Interface edits in a minibinder against a Lonsdalea phage tail assembly protein

Target, the phage tail assembly protein (possibly a single domain of it): MSDSEKYLLQFPYTTPAGERLTELTLRRLKAKDLKAVMKLTDNASDWDSLLLARASNMVPEDLDEMDLADFMELSKRFQKLSGVAKSEGTDGSTGAAGEVVSVSAE

Starting design, an 87-residue minibinder: SPEAVRRARRRVQRLKWEIEEAIADSYAERGGRGPLTEEDLERVRARIRRFMDEPLSEEEKRRMLRRFRERYDEEKVRIFRRVLEGL

The predicted pose of the binder on its target:
Amino acid sequence: MSDSEKYLLQFPYTTPAGERLTELTLRRLKAKDLKAVMKLTDNASDWDSLLLARASNMVPEDLDEMDLADFMELSKRFQKLSGVAKSEGTDGSTGAAGEVVSVSAE
Amino acid sequence: SPEAVRRARRRVQRLKWEIEEAIADSYAERGGRGPLTEEDLERVRARIRRFMDEPLSEEEKRRMLRRFRERYDEEKVRIFRRVLEGL
């Protein structure tokens, strides 16, 4: 229960299997989930979708028709839940830390 | 019938994903890049059989392999084929 979070799609759609998808339930992933996906394929462009499929218990093909906006948002939320998929810094900690690093563009 | 075609397609998609997931889990359990053994593949088959109410037809296997080739290299496709040969 506390290991999962629901996500309502901004753009509901019908999967290739013919089911209407309006929400996903995302479980927390462990390092072994990432390891499994990386061992299954060397194509890093597939890793996010396969991890999302694991987290949502969805067939990967059913995720392919998702609106890009929802996919990107899920990827961000997935990274916050995962902690292991953080590779680009601290997107999960929005806010305070960024205020000091001025681009001086003010 | 249209209903039977839809059901068969959903069955193929779900079993294909279950095979992918089981193979990925087997690799993770080995902790390295070592090849999967026949014992590993039989454990995968046993896991998949729990989702099956009937054996896969040869047409279903060919459809799965075509889809596997779209996403995976030949080494992985050979592993998937070996799994399917026991289902």

The site on the target combined a nonpolar surface (Ala36, Leu40, Leu50, Ala53, Val59 and Pro60) with charged side chains, including Lys35, Lys39, Arg54 and Glu61. The binder lay against it mainly through helix 1, with further contacts from its Arg71, Tyr72 and Lys76. All structures and outcomes described here were computed, and none was measured. Each trial was made on, and compared with, the best design so far, termed the working design. Residues below are the binder's unless marked as the target's.

In trial 1, the predicted binding outlook for Glu21→Gln was positive. This helix 1 residue only grazed target Arg54 in either form, but Arg14 gained a hydrogen bond to target Asn57. Removing a negative charge beside an arginine offered no obvious local advantage, so the benefit may have been indirect. The edit was carried forward.

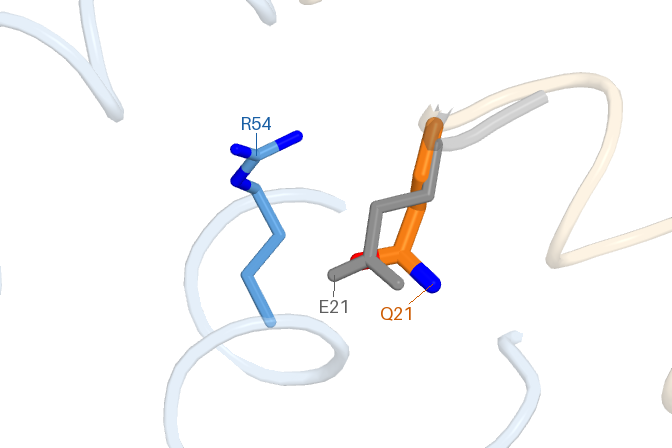
Glu21→Gln beside target Arg54, with the old side chain in gray, the new one in orange and the target residue in blue. Only one of the repeated predictions is pictured each time, with dashes for its possible hydrogen bonds; the text goes by what most predictions agree on, which may be fewer bonds.

Trial 2 concerned Glu29→Arg in helix 1 and Lys76→Asp in helix 4, which together were predicted to hurt binding. Position 29 made no steady contact before or after. Lys76 had rested against target Leu40 and hydrogen-bonded to its backbone, whereas the shorter aspartate, which lacks a side-chain donor, did neither. The binder shifted, bringing Glu20 onto target Leu40 and breaking the salt bridge from Lys16 to target Glu61. Losing Lys76 seemed the likelier cause, though it was not isolated. Neither edit was kept.

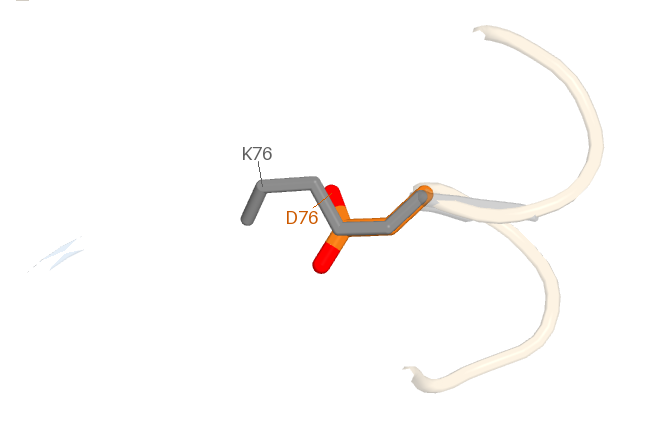
Lys76→Asp, with the old binder laid onto the new pose and no target residue near enough to draw.

Trial 3 examined Ala24→Phe in helix 1, and the prediction was greatly reduced binding. Alanine had sat against target Ala36 and Leu40, while the ring reached target Val37, Leu40, Leu50 and Arg54. Although new contacts also formed elsewhere, Ala28 came away from target Lys35 and Ala36, and Arg14 lost its hydrogen bond to target Asn57. The ring probably propped the helix off a surface it had fitted closely. Alanine was retained.

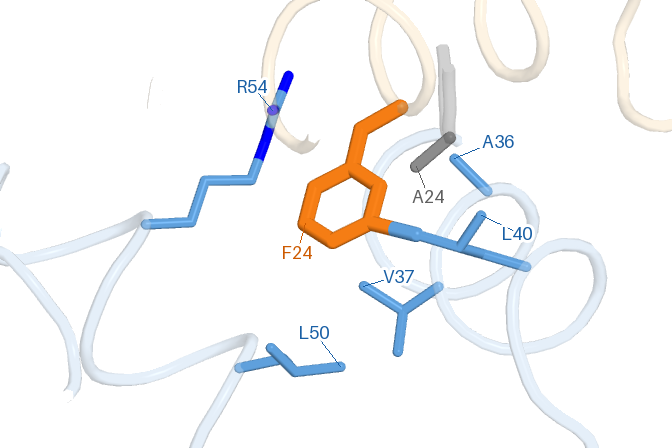
Ala24→Phe among target Ala36, Val37, Leu40, Leu50 and Arg54.

In trial 4, the modelled interface after Arg10→Phe and Ala28→Lys was far less stable. These residues, toward opposite ends of helix 1, had touched target Ala17 (Arg10) and target Lys35 and Ala36 (Ala28). The variant could not be placed reliably, so its contacts were unknown. A long, positive side chain may have been ill suited to the target lysines near position 28, but either edit could have been responsible. Both were dropped.

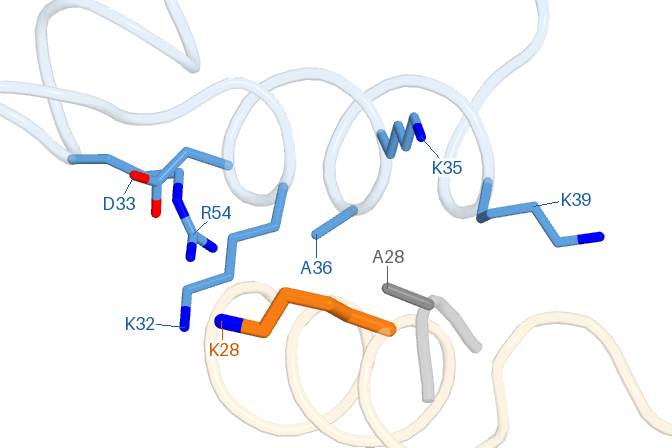
Ala28→Lys with target Lys32, Asp33, Lys35, Ala36, Lys39 and Arg54.

In trial 5, Asp25→Phe in the binder's helix 1 was computed to weaken binding severely. Aspartate had formed a salt bridge with target Arg54, and no trustworthy arrangement of the complex emerged with phenylalanine. The lost charge pair, the added bulk or both could have accounted for this. Aspartate stayed.

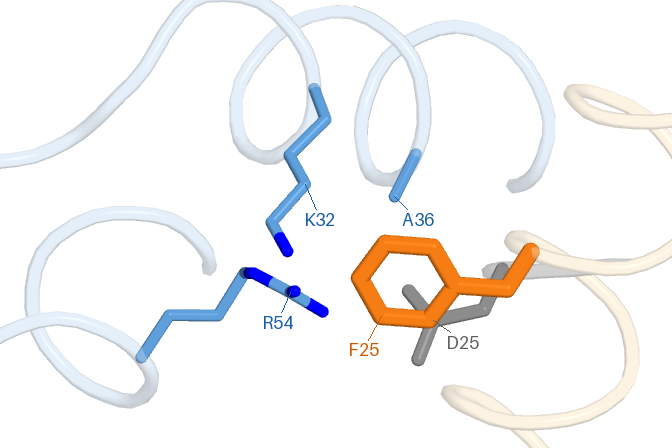
Asp25→Phe with target Lys32, Ala36 and Arg54.

After Gln13→Ile in trial 6, the binder was expected to roughly match the working design in affinity. The helix 1 glutamine had brushed target Val59 and Asp62. Isoleucine settled against target Glu61, while the hydrogen bond from Arg14 to target Asn57 disappeared, and the two changes may have cancelled. The edit was not adopted.

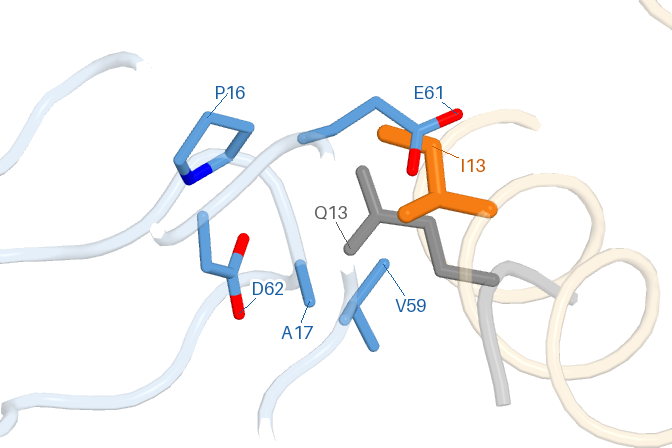
Gln13→Ile with target Pro16, Ala17, Val59, Glu61 and Asp62.

For Trp17→Phe in trial 7, the computed binding outlook was favorable. From the middle of helix 1, tryptophan had covered target Leu50, Ala53, Arg54, Val59 and Pro60 and hydrogen-bonded to the backbone of target Met58. Phenylalanine gave up that bond and lay against target Ala53, Asn57, Met58, Val59 and Pro60. The smaller ring apparently fitted this largely nonpolar patch well enough to outweigh the loss. It joined the working design.

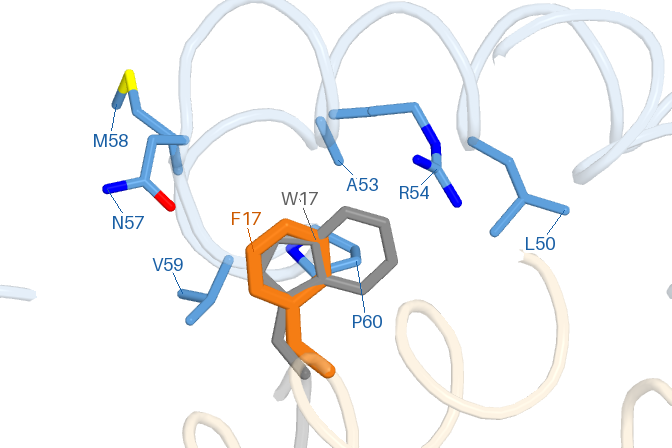
Trp17→Phe with target Leu50, Ala53, Arg54 and Asn57 through Pro60.

Trial 8 turned to Ile23→Val and Ala24→Gly in helix 1, a pair predicted to help binding greatly. Position 23 skimmed target Leu40 before and after. Glycine only lightly touched target Ala36, Leu40 and Arg54, where alanine had pressed on the first two. Meanwhile, Gln21 gained packing and a backbone hydrogen bond with target Arg54. Trimming the side chains plausibly let the helix settle closer, consistent with the result for Phe24, although neither edit was tested alone. Both were carried forward.

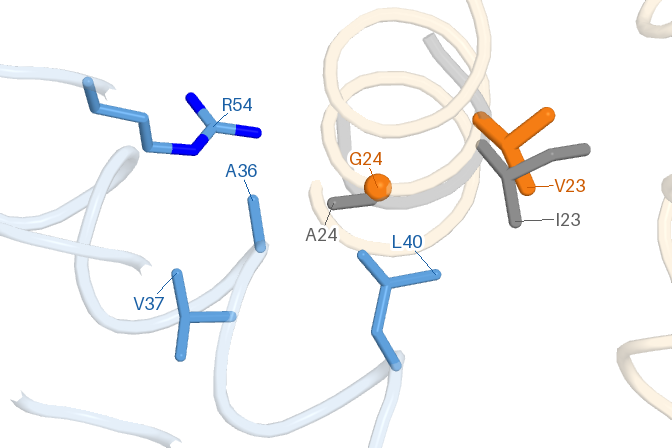
Ile23→Val and Ala24→Gly with target Ala36, Val37, Leu40 and Arg54.

Trial 9 looked at Gln21→Met, and the prediction was essentially unchanged binding. Methionine preserved both the packing and the backbone hydrogen bond with target Arg54, suggesting that the glutamine amide was dispensable and that another uncharged chain of similar length could serve. Gln21 remained.

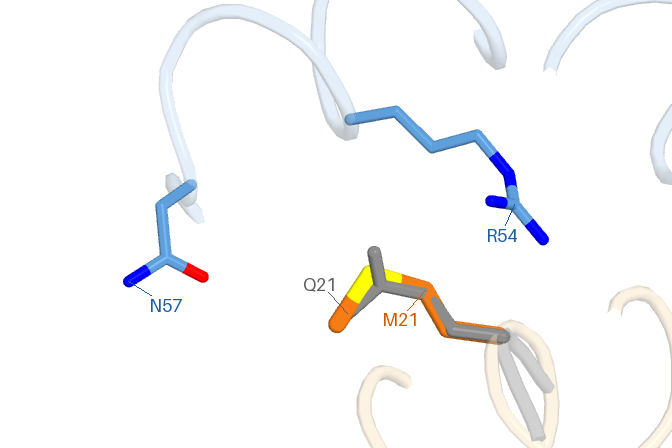
Gln21→Met with target Arg54 and Asn57.

Following Glu18→Asp in trial 10, the modelled interface was about as stable as before. The helix 1 glutamate had only just reached target Asn57, and the shorter aspartate made no lasting contact, so there was probably little to lose. The edit was set aside.

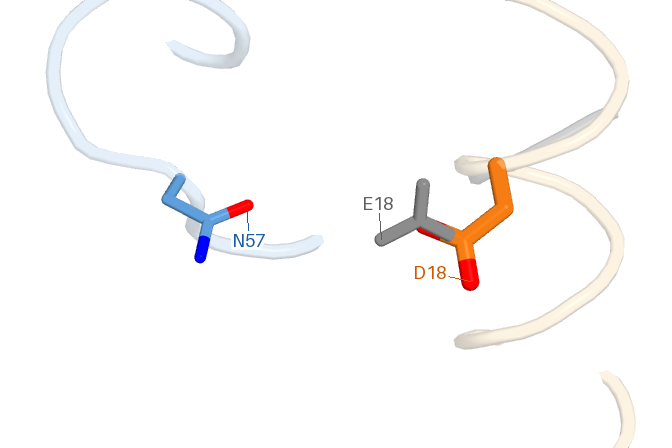
Glu18→Asp with target Asn57.

In trial 11, Gly24→Trp and Asp25→Glu in the binder were predicted to weaken binding sharply. Glycine had lain lightly over target Ala36, Leu40 and Arg54, next to the salt bridge from Asp25 to that arginine. The variant had no dependable docking position. Crowding by tryptophan would agree with the other results at position 24, though the longer acid might also have disturbed the bridge. Neither edit was retained.

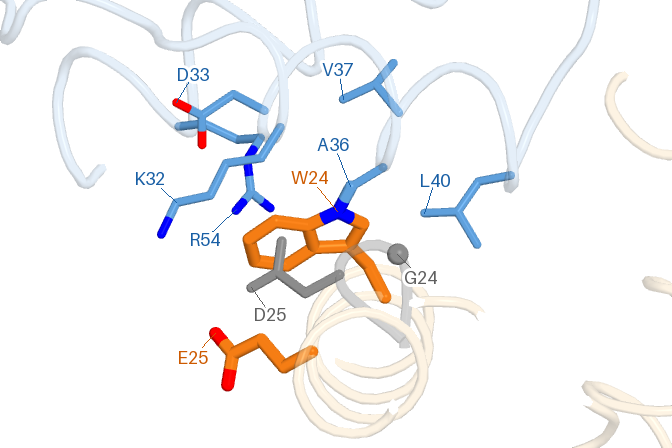
Gly24→Trp and Asp25→Glu with target Lys32, Asp33, Ala36, Val37, Leu40 and Arg54.

After Ala28→Trp in trial 12, the binder showed a predicted loss of affinity relative to the working design. Tryptophan kept alanine's contacts with target Lys35 and Ala36 and added target Lys32, while Val23 came to rest on target Leu40. These gains did not explain the loss, although a large ring may have been awkward to accommodate among the lysines. Ala28 was kept.

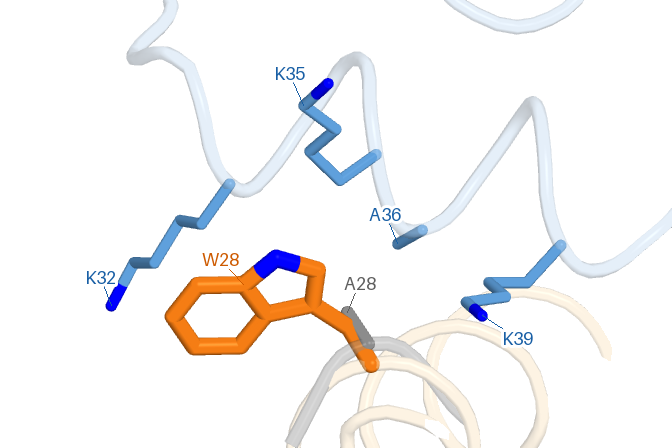
Ala28→Trp with target Lys32, Lys35, Ala36 and Lys39.

The predicted binding outlook for Gly31→Trp in trial 13 was neutral. In the loop after helix 1, a glancing contact with target Lys39 gave way to packing against target Lys35. The loop seemed to have room for the ring but to gain little from it, and the working design did not change.

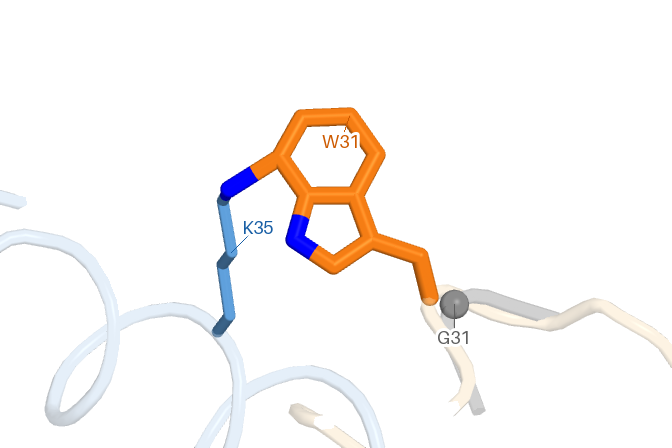
Gly31→Trp with target Lys35.

Trial 14 concerned Arg14→Leu in helix 1, which made little difference to computed binding. Arginine had hydrogen-bonded to the side chain and backbone of target Asn57 and leaned on target Val59. Leucine kept only the valine contact, and Arg10 left target Ala17. Nonpolar packing appeared sufficient here, but the edit was not carried forward.

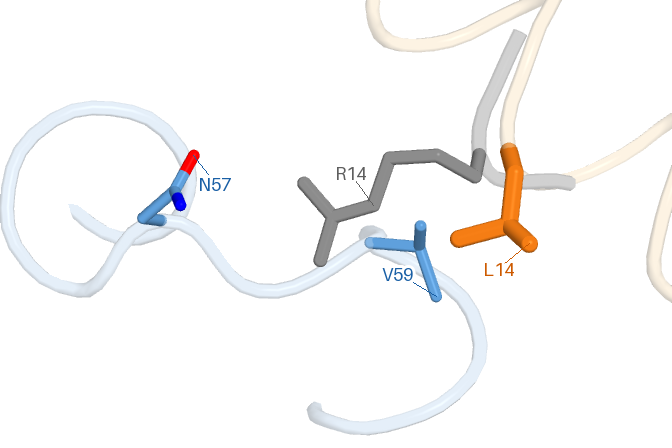
Arg14→Leu with target Asn57 and Val59.

Trial 15 examined Glu20→Leu in helix 1, for which reduced binding was predicted. Glutamate had made slight contact with target Leu40, Leu50 and Pro60, and leucine packed against the proline. Further along, Arg10 traded target Ala17 and Asp62 for a salt bridge with target Glu19, and Gln13 traded packing against target Glu61 for a hydrogen bond to target Asp62. This rearrangement may have cost more than the nonpolar contact supplied. Glutamate stayed.

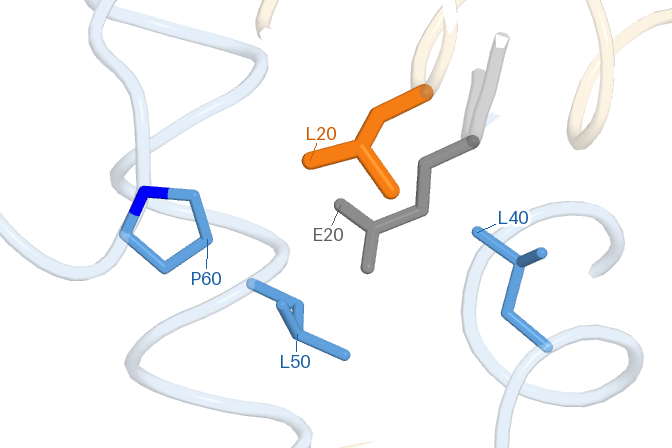
Glu20→Leu with target Leu40, Leu50 and Pro60.

With Lys16→Ala in trial 16, the interface was predicted to be about as stable as before. Helix 1 lost its salt bridge to target Glu61 and a hydrogen bond from Arg14 to target Asn57, while Arg71 in helix 3 gained contact with target Leu50. The bridge thus seemed dispensable on its own. The working design kept lysine.

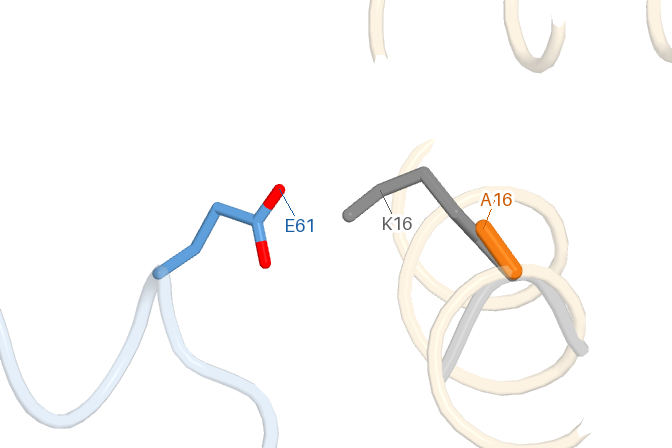
Lys16→Ala with target Glu61.

In trial 17, Glu20→Arg in the binder greatly weakened modelled binding. Arginine pressed against target Leu40 and Leu50, which glutamate had merely brushed, and Tyr72, in a loop, lost contact with target Thr41. Since leucine had fared worse and arginine far worse, the negative charge may have mattered, perhaps through longer-range attraction to basic target residues such as Arg54. The edit was dropped.

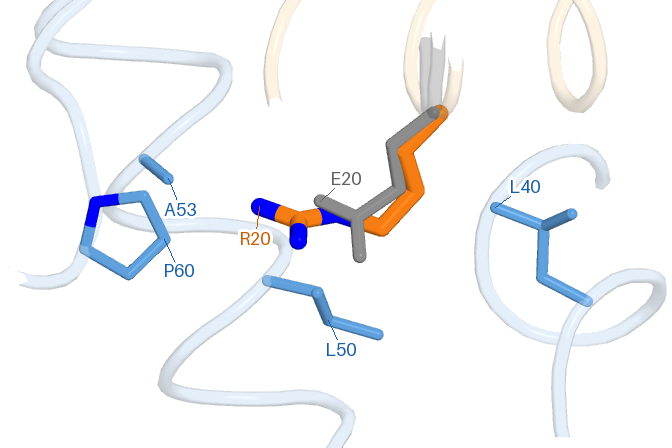
Glu20→Arg with target Leu40, Leu50, Ala53 and Pro60.

After Gln13→Ile and Lys16→Gln in trial 18, expected affinity fell below that of the working design. Gln13 by then lay against target Val59 and Glu61, and isoleucine kept only the valine. Gln16 made no steady contact in place of the salt bridge, Arg10 left target Ala17, and Arg14 left target Val59. Single edits at positions 13 and 16 had been neutral, so releasing target Glu61 from both at once may have been costly. However, Ile13 had been tried on an earlier design, and Gln16 never alone. Neither was kept.

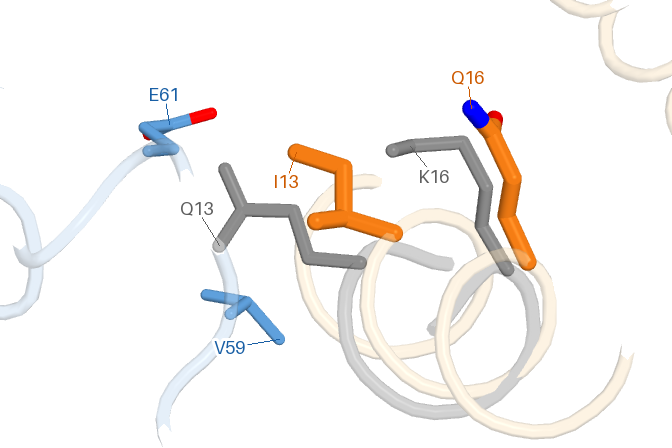
Gln13→Ile and Lys16→Gln with target Val59 and Glu61.

In trial 19, the computed binding outlook for Phe17→Val with Lys76→Tyr was strongly negative. Phe17 had covered target Ala53 and Asn57 through Pro60, and Lys76 had touched target Leu40. No reliable complex was obtained. Valine was plausibly too small to replace the ring, although the effect of tyrosine could not be separated. Both edits were discarded.

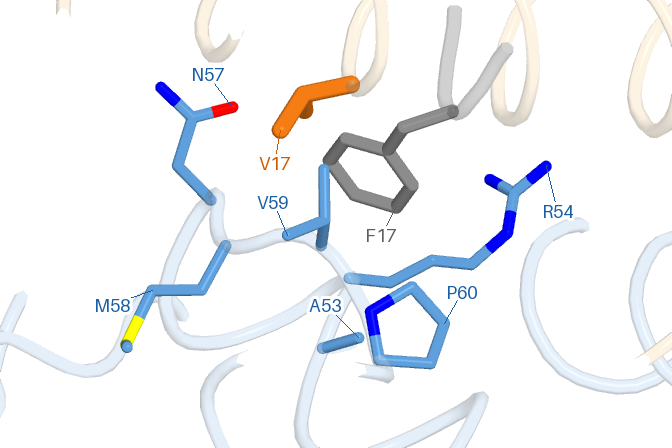
Phe17→Val with target Ala53, Arg54 and Asn57 through Pro60.

The best design overall came from trial 8 and carried Trp17→Phe, Glu21→Gln, Ile23→Val and Ala24→Gly. It was predicted to bind far better than the starting design, and its interface was modelled with confidence.

Final design: SPEAVRRARRRVQRLKFEIEQAVGDSYAERGGRGPLTEEDLERVRARIRRFMDEPLSEEEKRRMLRRFRERYDEEKVRIFRRVLEGL

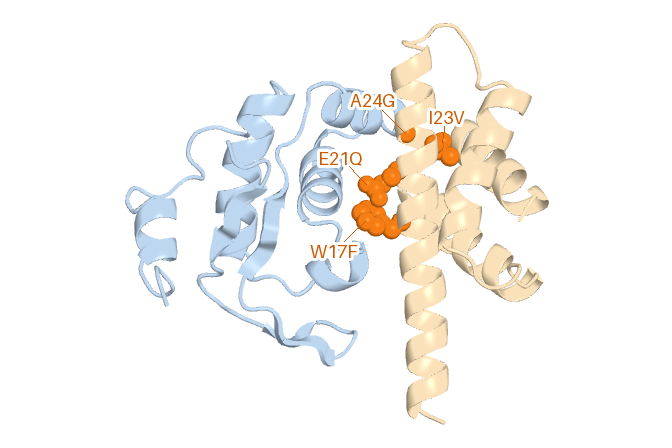
The final complex, with the target in pale blue, the binder in pale orange and the side chains that differ from the start as orange spheres.

Against this target, the predictions favored a closely seated helix 1. Its main features were an aromatic ring at position 17 over target Ala53 and Asn57 through Pro60, with phenylalanine preferred to tryptophan, and an uncharged glutamine or methionine at 21 joining Asp25 at target Arg54. They also favored small residues facing target Lys35, Ala36 and Leu40, namely Gly24 in combination with Val23, and Ala28. Glutamate was the best residue tried at position 20 despite its faint contacts, while Tyr27, Tyr72 and Lys76 completed the cover of target Leu40. Positions 13, 14, 16, 18 and 31 each tolerated the single edit tried. The predictions disfavored bulk at 24, 25 or 28, loss of the acid at 20 and, on the weaker evidence of paired edits, a small residue at 17, replacement of Lys76, or withdrawal of both positions 13 and 16 from target Glu61.